A minibinder against a bacterial MORN repeat protein

A leucine on a strand near the N terminus of the target, a bacterial MORN repeat protein, offered a hydrophobic foothold right beside a glutamate. The rest of the site, mostly strands, mixed nonpolar and polar side chains with lysine and arginine.

Target sequence: MSTNELKFCSGNYHDGSKKFTGTYIDGIQNGKHYNRRVGVWKFWYINGKMKFEGLYKYGKLVSKKCWNSDGEVINCDLLDITRSDEEIIFKDES

Starting binder: DEELTDEELYRLLRRNIRRLIRKFRSGEISREEFIERLKIIRSAFAVFDEETIERAIEELMRQ

In silico complex, binder last:
């Protein structure tokens, strides 16, 4: 049984192309898993271009950079990161 | 949301290094895999400067 263990994760689009990579800490509180992103997380568009790169400090995004699907740097507020992208690996209790 | 102090996060860094060293010393993972997983740890805790992470690795390898 592991607690506070660093784990690597990744996901693919339906055609097998890479969608994201990242690491997280698998923590347990009151018998429930509390997974928190750590380190550099990367997301790509299905065309293979970078979409998002963020540095996380135990679940908190501390720096970020975003691109459109043409590879141009954009303001992250313009990027439509759906909730499903953020929930692929983690569940937050609300 | 719960936040960790830098000290608590540093303890998590050390815990994960120690766990990896134990796996390597027991033969569960190869030297090549150990090196690769250390790279992952370095990236995962990149909020700390490189010197801090390397010192932790060195100290724990001596134990």
């Amino acid at each position: 049984m592991s607690t506070n263990e660093l784990k690597f994760c990744s996901g693919n689009y339906h055609d097998g192309s890479k969608k994201f990579t990242g690491t997280y800490i698998d923590g347990i509180q009151n018998g429930k898993h509390y997974n928190r992103r750590v380190g550099v997380w990367k997301f790509w568009y299905i065309n293979g271009k970078m979409k998002f790169e963020g540095l996380y400090k135990y679940g908190k995004l501390v720096s970020k950079k975003c691109w459109n699907s043409d590879g141009e740097v954009i303001n992250c507020d313009l990027l439509d990161i759906t909730r499903s992208d953020e929930e692929i690996i983690f569940k937050d209790e609300s | 949301d719960e936040e960790l102090t830098d000290e608590e996060l540093y303890r998590l860094l050390r815990r994960n290094i120690r766990r990896l060293i134990r796996k390597f010393r027991s033969g569960e993972i190869s030297r090549e895999e150990f090196i690769e997983r250390l790279k992952i740890i370095r990236s995962a805790f990149a909020v700390f400067d490189e010197e801090t992470i390397e010192r932790a690795i060195e100290e724990l390898m001596r134990q």

All structures and effects on binding described here came from computation, not experiment. Mutations were always in the binder, and each mutant was built from and compared with the running best, initially the starting design.

The first mutant was Asn16→Ser + Ala44→Ser. Both original residues, in helices 1 and 2 respectively, touched target Leu6 and hydrogen-bonded to the target backbone. The pair was predicted to hurt binding. Ser44 added a hydrogen bond to target Thr23, but the shorter Ser16 lost the backbone bonds to target Asn4 and Leu6, perhaps outweighing that gain.

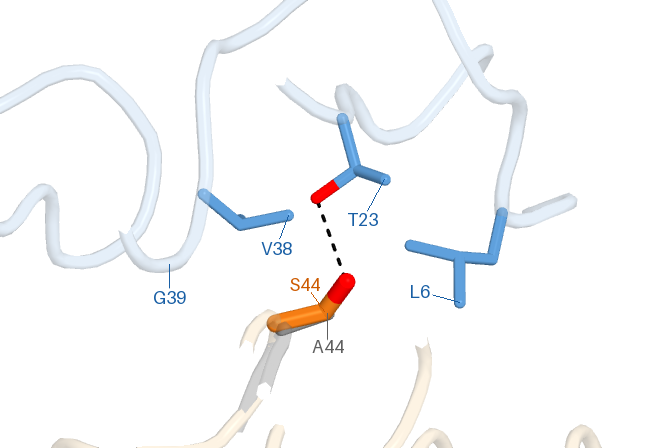
Ala44→Ser beside target Leu6, Thr23 and Gly39, with the old side chain gray, the new one orange and target residues blue. Throughout, dashed lines are the polar contacts of just the one model drawn; only those that persist from model to model count as bonds in the text.

Ile41→Met + Ala44→Ile changed two helix 2 residues resting on target Leu6. The computed interface was worse than the running best's. The binder could not be placed reliably, possibly because branched isoleucine crowded a spot where the two backbones met.

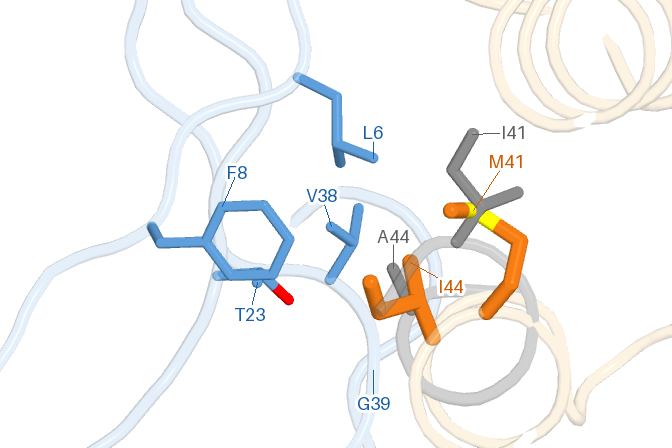
Ile41→Met + Ala44→Ile near target Leu6, Phe8, Thr23 and Gly39.

Glu2→Leu + Ala44→Tyr replaced a loop residue hydrogen-bonded to target Gln29 and the same alanine. The predicted complex was far looser, with no dependable pose. An aromatic ring may not have fitted where a methyl group had sat.

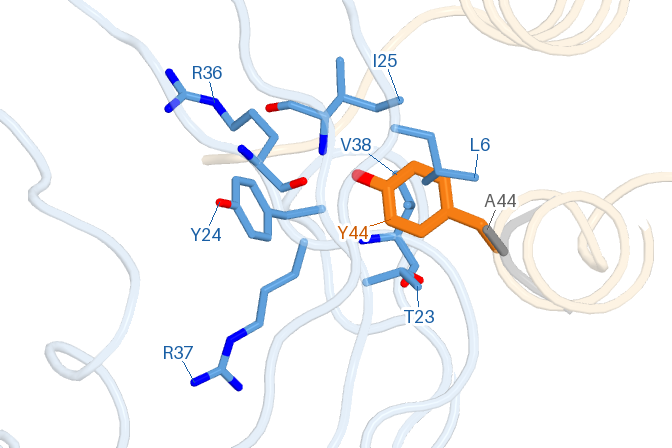
Ala44→Tyr, overlaid on the earlier pose, among target Leu6, Thr23, Ile25 and Val38.

Leu4→Phe + Leu12→Arg altered two leucines lying against target Tyr58, the second also against Asn4. Relative to the running best, predicted affinity fell. The pose was uncertain, though a charge in a largely nonpolar contact was a plausible cost.

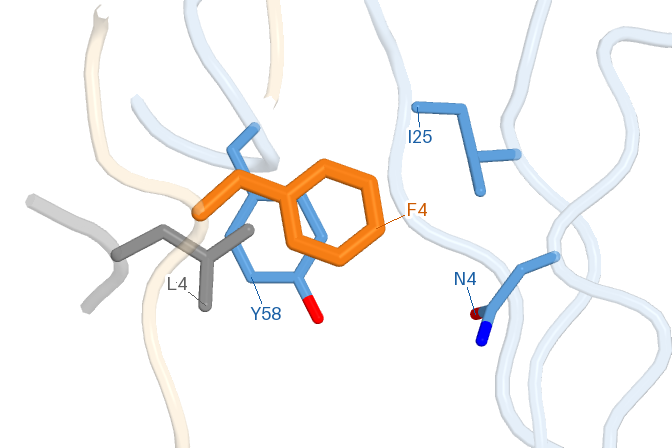
Leu4→Phe beside target Asn4, Ile25 and Tyr58.

Next came Glu2→His + Arg19→His + Phe45→Val. Glu2 had bonded to target Gln29, Arg19 had met target Thr3 and Glu5, and Phe45 had grazed target Leu6 and Ile25. Modelled binding suffered, and without a trustworthy pose the contacts could not say why.

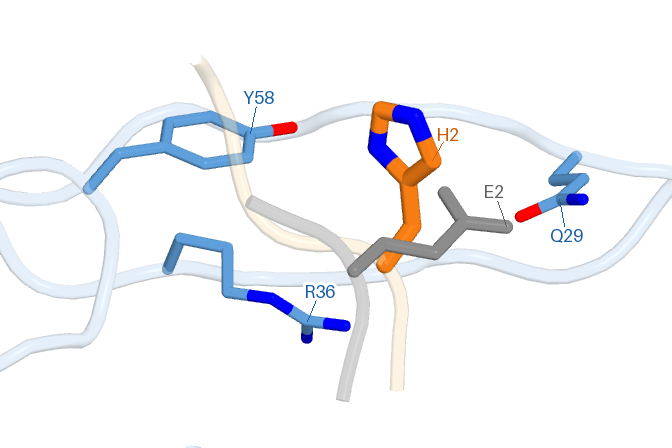
Glu2→His, overlaid on the earlier pose, near target Gln29, Arg36 and Tyr58.

Glu2→Pro + Arg25→Lys changed the partner of target Gln29 and a helix 1 residue with no lasting target contact. The computed interface was far better, and this mutant became the running best. Pro2 lay against target Tyr34, while Lys25 stayed out of contact. Binder Arg19 gained a salt bridge to target Glu5, and binder Arg15 and Ser43 bonded to the backbone of target Asn4 and Val40 respectively, although binder Asn16 lost its backbone bonds. Proline may have stiffened the loop while packing on the aromatic ring, but it was not tested alone.

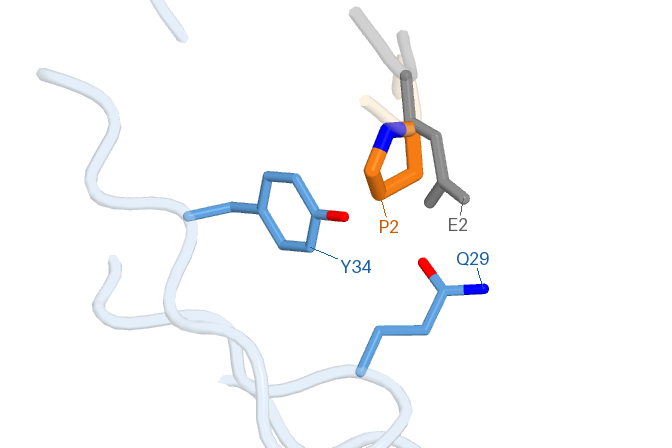
Glu2→Pro by target Gln29 and Tyr34, with the old binder overlaid on the new pose.

Leu4→Glu + Leu12→Phe replaced the loop leucine on target Tyr58 and the helix 1 leucine now on target Asn4 and Ile25. The predicted complex was about as tight as before, and neither mutation was kept. Glu4 paired with target Arg36, and Phe12 also reached target Glu5 and Leu6. These gains may have been offset as binder Asp1 lost target Arg36 and binder Pro2 left target Tyr34.

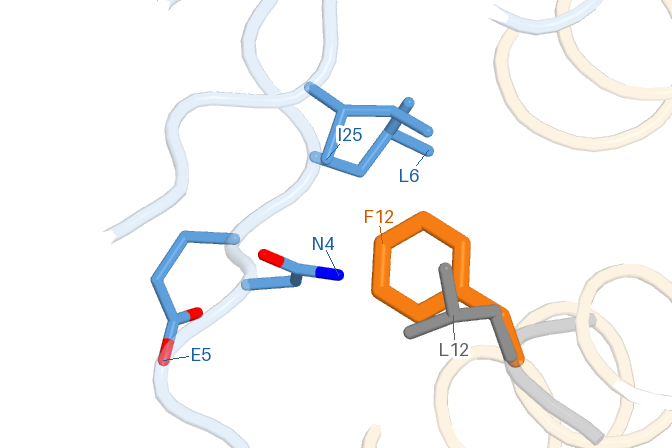
Leu12→Phe among target Asn4, Glu5, Leu6 and Ile25.

Asn16→Gln + Arg19→Ile altered the helix 1 contacts with target Leu6 and Glu5 respectively. Expected affinity dropped below the running best's. Gln16 still touched target Leu6, but Ile19 could not form a salt bridge, making the missing charge the likelier cause.

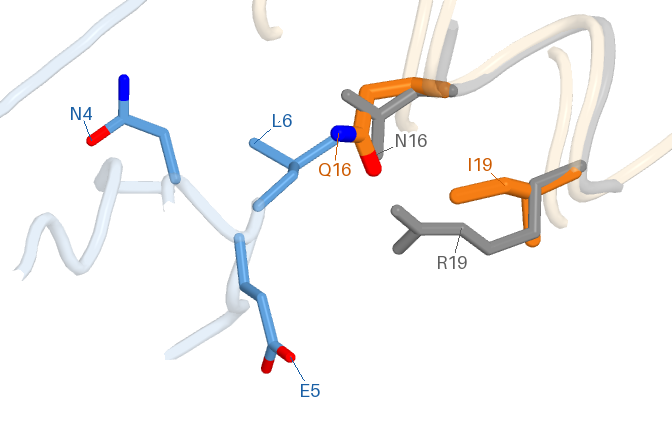
Asn16→Gln + Arg19→Ile facing target Asn4, Glu5 and Leu6.

In Leu9→Phe + Ser43→Phe, the old leucine had leaned on target Lys57, and the serine had shared a backbone hydrogen bond with target Val40. The pair was predicted to hurt binding badly. Phe9 spread onto target Val38 and Tyr58, but Phe43 lost the backbone bond, and the salt bridge to target Glu5 disappeared. The added bulk may have shifted the binder.

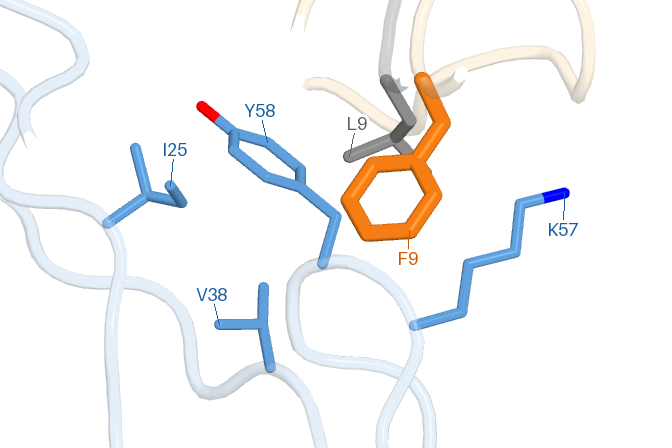
Leu9→Phe near target Val38, Lys57 and Tyr58.

Leu9→Val + Arg19→Asn shortened the partners of target Lys57 and Glu5. The computed interface was far worse. Val9 kept its contact but Asn19 made no steady one, again suggesting a need for positive charge there. Backbone bonds to target Asn4 and Val40 also went.

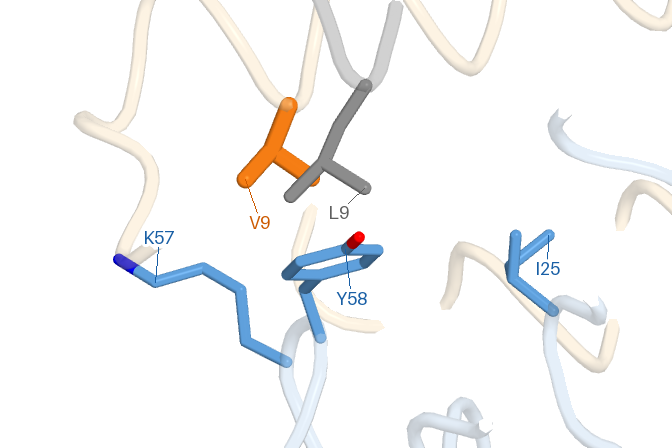
Leu9→Val near target Ile25, Lys57 and Tyr58.

Pro2→Gln + Leu12→Ser + Arg19→Glu changed residues touching target Tyr34, Asn4 and Ile25, and Glu5, in that order. The modelled complex was much looser and had no settled arrangement. Lost nonpolar packing and repulsion between binder Glu19 and target Glu5 could both have contributed.

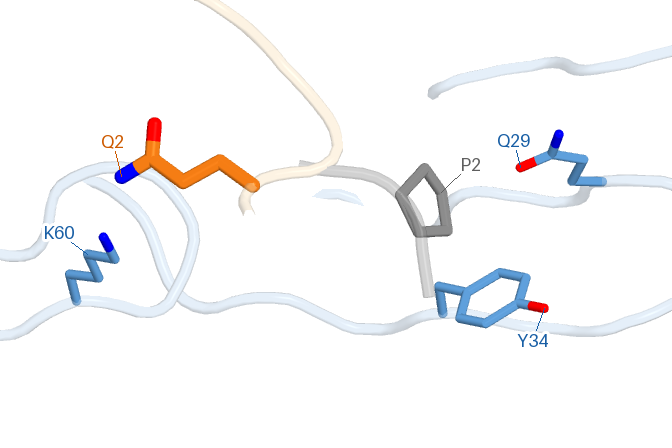
Pro2→Gln, overlaid on the earlier pose, by target Gln29, Tyr34 and Lys60.

Phe45→Ile + Val47→Ala trimmed side chains lying on target Leu6 and Lys57 respectively. Predicted affinity fell steeply from the running best. No reliable pose emerged, perhaps because the smaller residues left the end of helix 2 and the following loop underpacked.

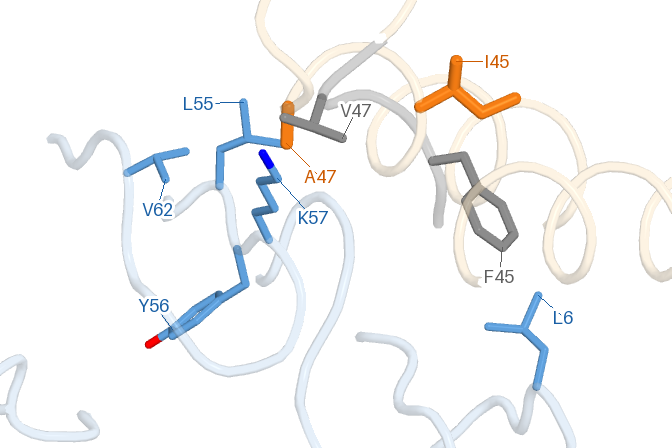
Phe45→Ile + Val47→Ala near target Leu6, Leu55 and Lys57.

Then came Phe34→Leu + Val47→Phe, changing a helix 2 residue without steady target contact and the loop valine on target Lys57. The pair was predicted to help binding and was carried forward. Leu34 remained out of contact, whereas Phe47 touched both target Val38 and Lys57. Its ring probably bridged the valine and the lysine's hydrocarbon stem, though an indirect effect of Leu34 was not excluded.

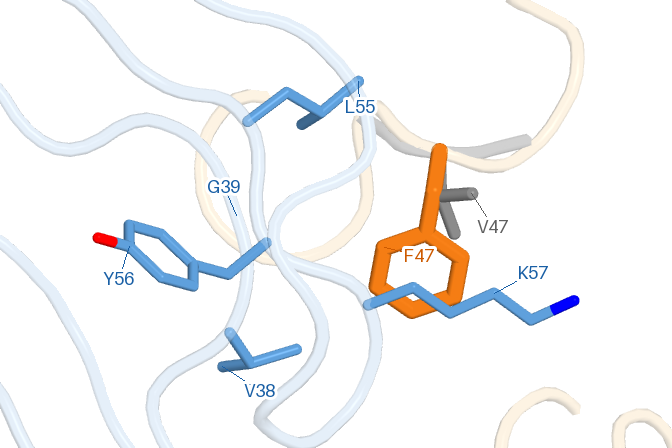
Val47→Phe among target Val38, Gly39, Leu55 and Lys57.

In Pro2→Asn + Arg15→Asn, the proline had rested on target Gln29 and Tyr34, and the arginine now engaged both the backbone of target Asn4 and the charge of Glu5. The computed interface was far poorer than the running best's. Asn2 only brushed the target and Asn15 lost contact, plausibly being too short as well as uncharged.

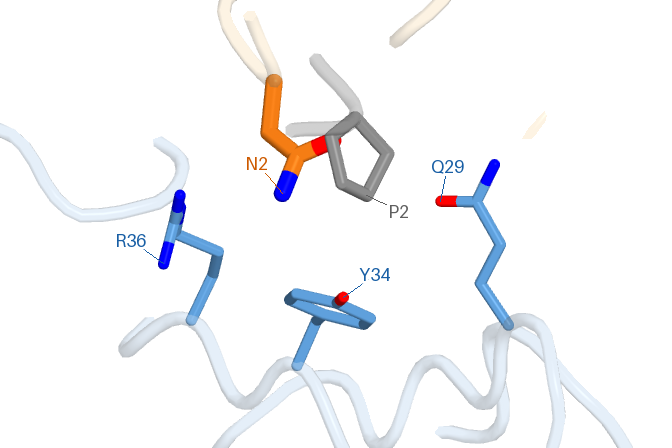
Pro2→Asn by target Gln29, Tyr34 and Arg36.

Glu3→Ile + Arg15→Gln replaced a loop residue skimming target Tyr58 and the same arginine. The predicted complex was looser. Ile3 had no steady partner, and Gln15 bonded to the backbone of target Thr3 instead. Target Glu5 lost its salt bridges to both binder positions 15 and 19, a likely reason.

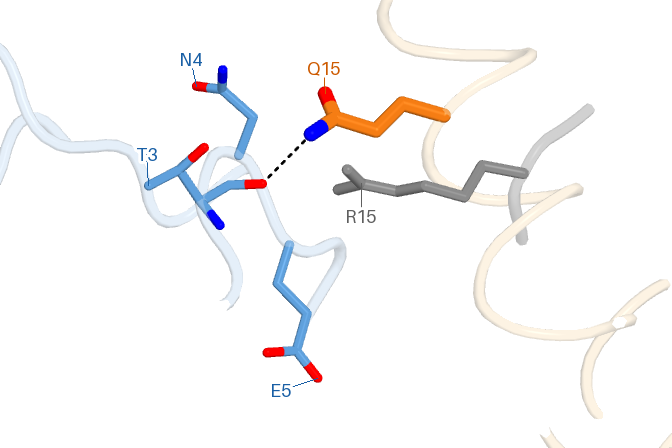
Arg15→Gln facing target Thr3, Asn4 and Glu5.

Leu12→Met + Phe47→Met exchanged the leucine on target Asn4 and Ile25 and the ring on target Val38 and Lys57. Expected affinity dropped sharply. Met12 kept the leucine's partners, but Met47 made only glancing contact, and binder Arg15 lost its salt bridge. A flexible chain seemed a poor substitute for the flat ring.

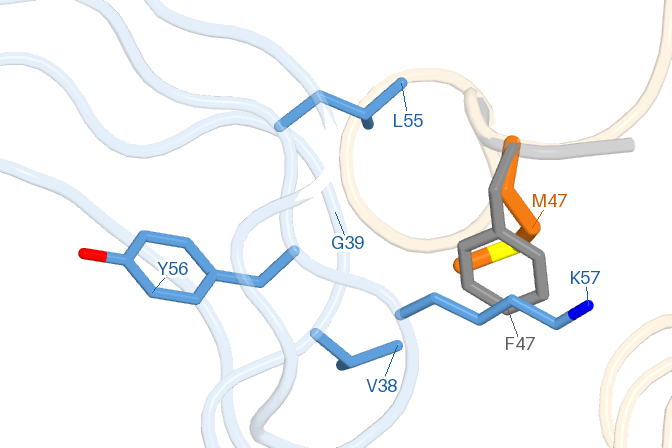
Phe47→Met among target Val38, Gly39, Leu55 and Lys57.

In Asp1→Ser + Leu4→Met + Arg19→Lys, the aspartate had paired with target Arg36, the leucine had touched target Asn4 and Tyr58, and the arginine had paired with target Glu5. The trio was predicted to help binding and entered the running best. Ser1 hydrogen-bonded to target Arg36, Lys19 preserved its salt bridge, and Met4 additionally reached target Ile25. That extra packing may have helped, though no mutation was isolated.

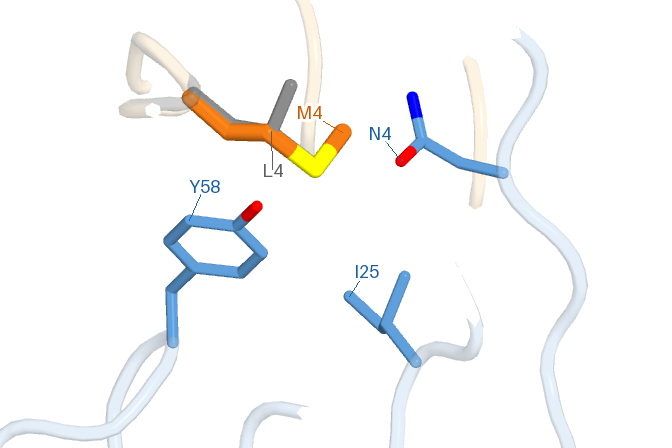
Leu4→Met beside target Asn4, Ile25 and Tyr58.

Glu3→Asp + Asp6→Glu + Leu12→Lys altered a light touch on target Tyr58, a salt bridge to target Lys57, and the packing against target Asn4 and Ile25. The computed interface was far worse, and the pose was unresolved. As with arginine earlier, a charge at binder position 12 probably suited the nearby target isoleucine poorly.

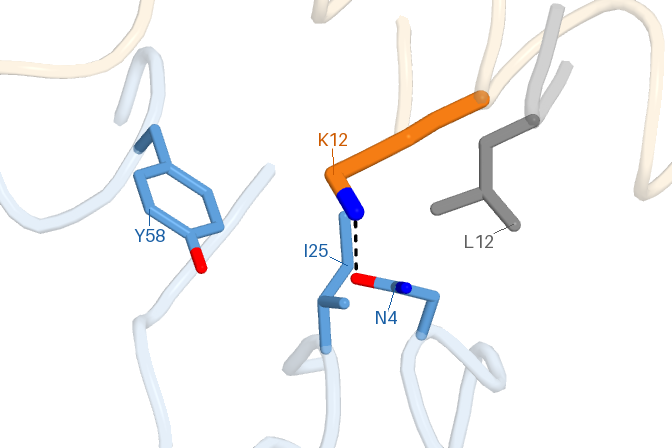
Leu12→Lys beside target Asn4, Ile25 and Tyr58.

The overall best carried Asp1→Ser + Glu2→Pro + Leu4→Met + Arg19→Lys + Arg25→Lys + Phe34→Leu + Val47→Phe. It was predicted to bind far better than the start, with a confidently modelled interface.

Final binder: SPEMTDEELYRLLRRNIRKLIRKFKSGEISREELIERLKIIRSAFAFFDEETIERAIEELMRQ

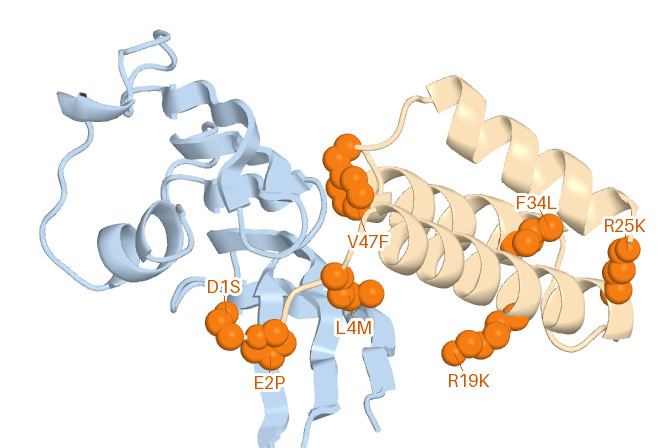
The final complex, with the target pale blue, the binder pale orange and side chains differing from the start as orange spheres.

Because mutations always came in groups, the preferences at single positions remained inferences. The predictions favored a binder with proline at position 2 against target Gln29 and Tyr34, nonpolar residues at 4 and 12 around target Ile25, and phenylalanines at 45 on target Leu6 and at 47 across target Val38 and Lys57. They also favored long, positive side chains at 15 and 19 facing target Glu5. The best designs retained Asp6 and Leu9 on target Lys57, Asn16 on target Leu6, and small Ser43 and Ala44 where the backbone bonded to target Val40 and Gly39. The predictions disfavored mutants with bulk at 43 or 44, a polar or charged residue at 12, a resized side chain at 9, or the loss of the proline, either interface phenylalanine or either positive charge facing target Glu5.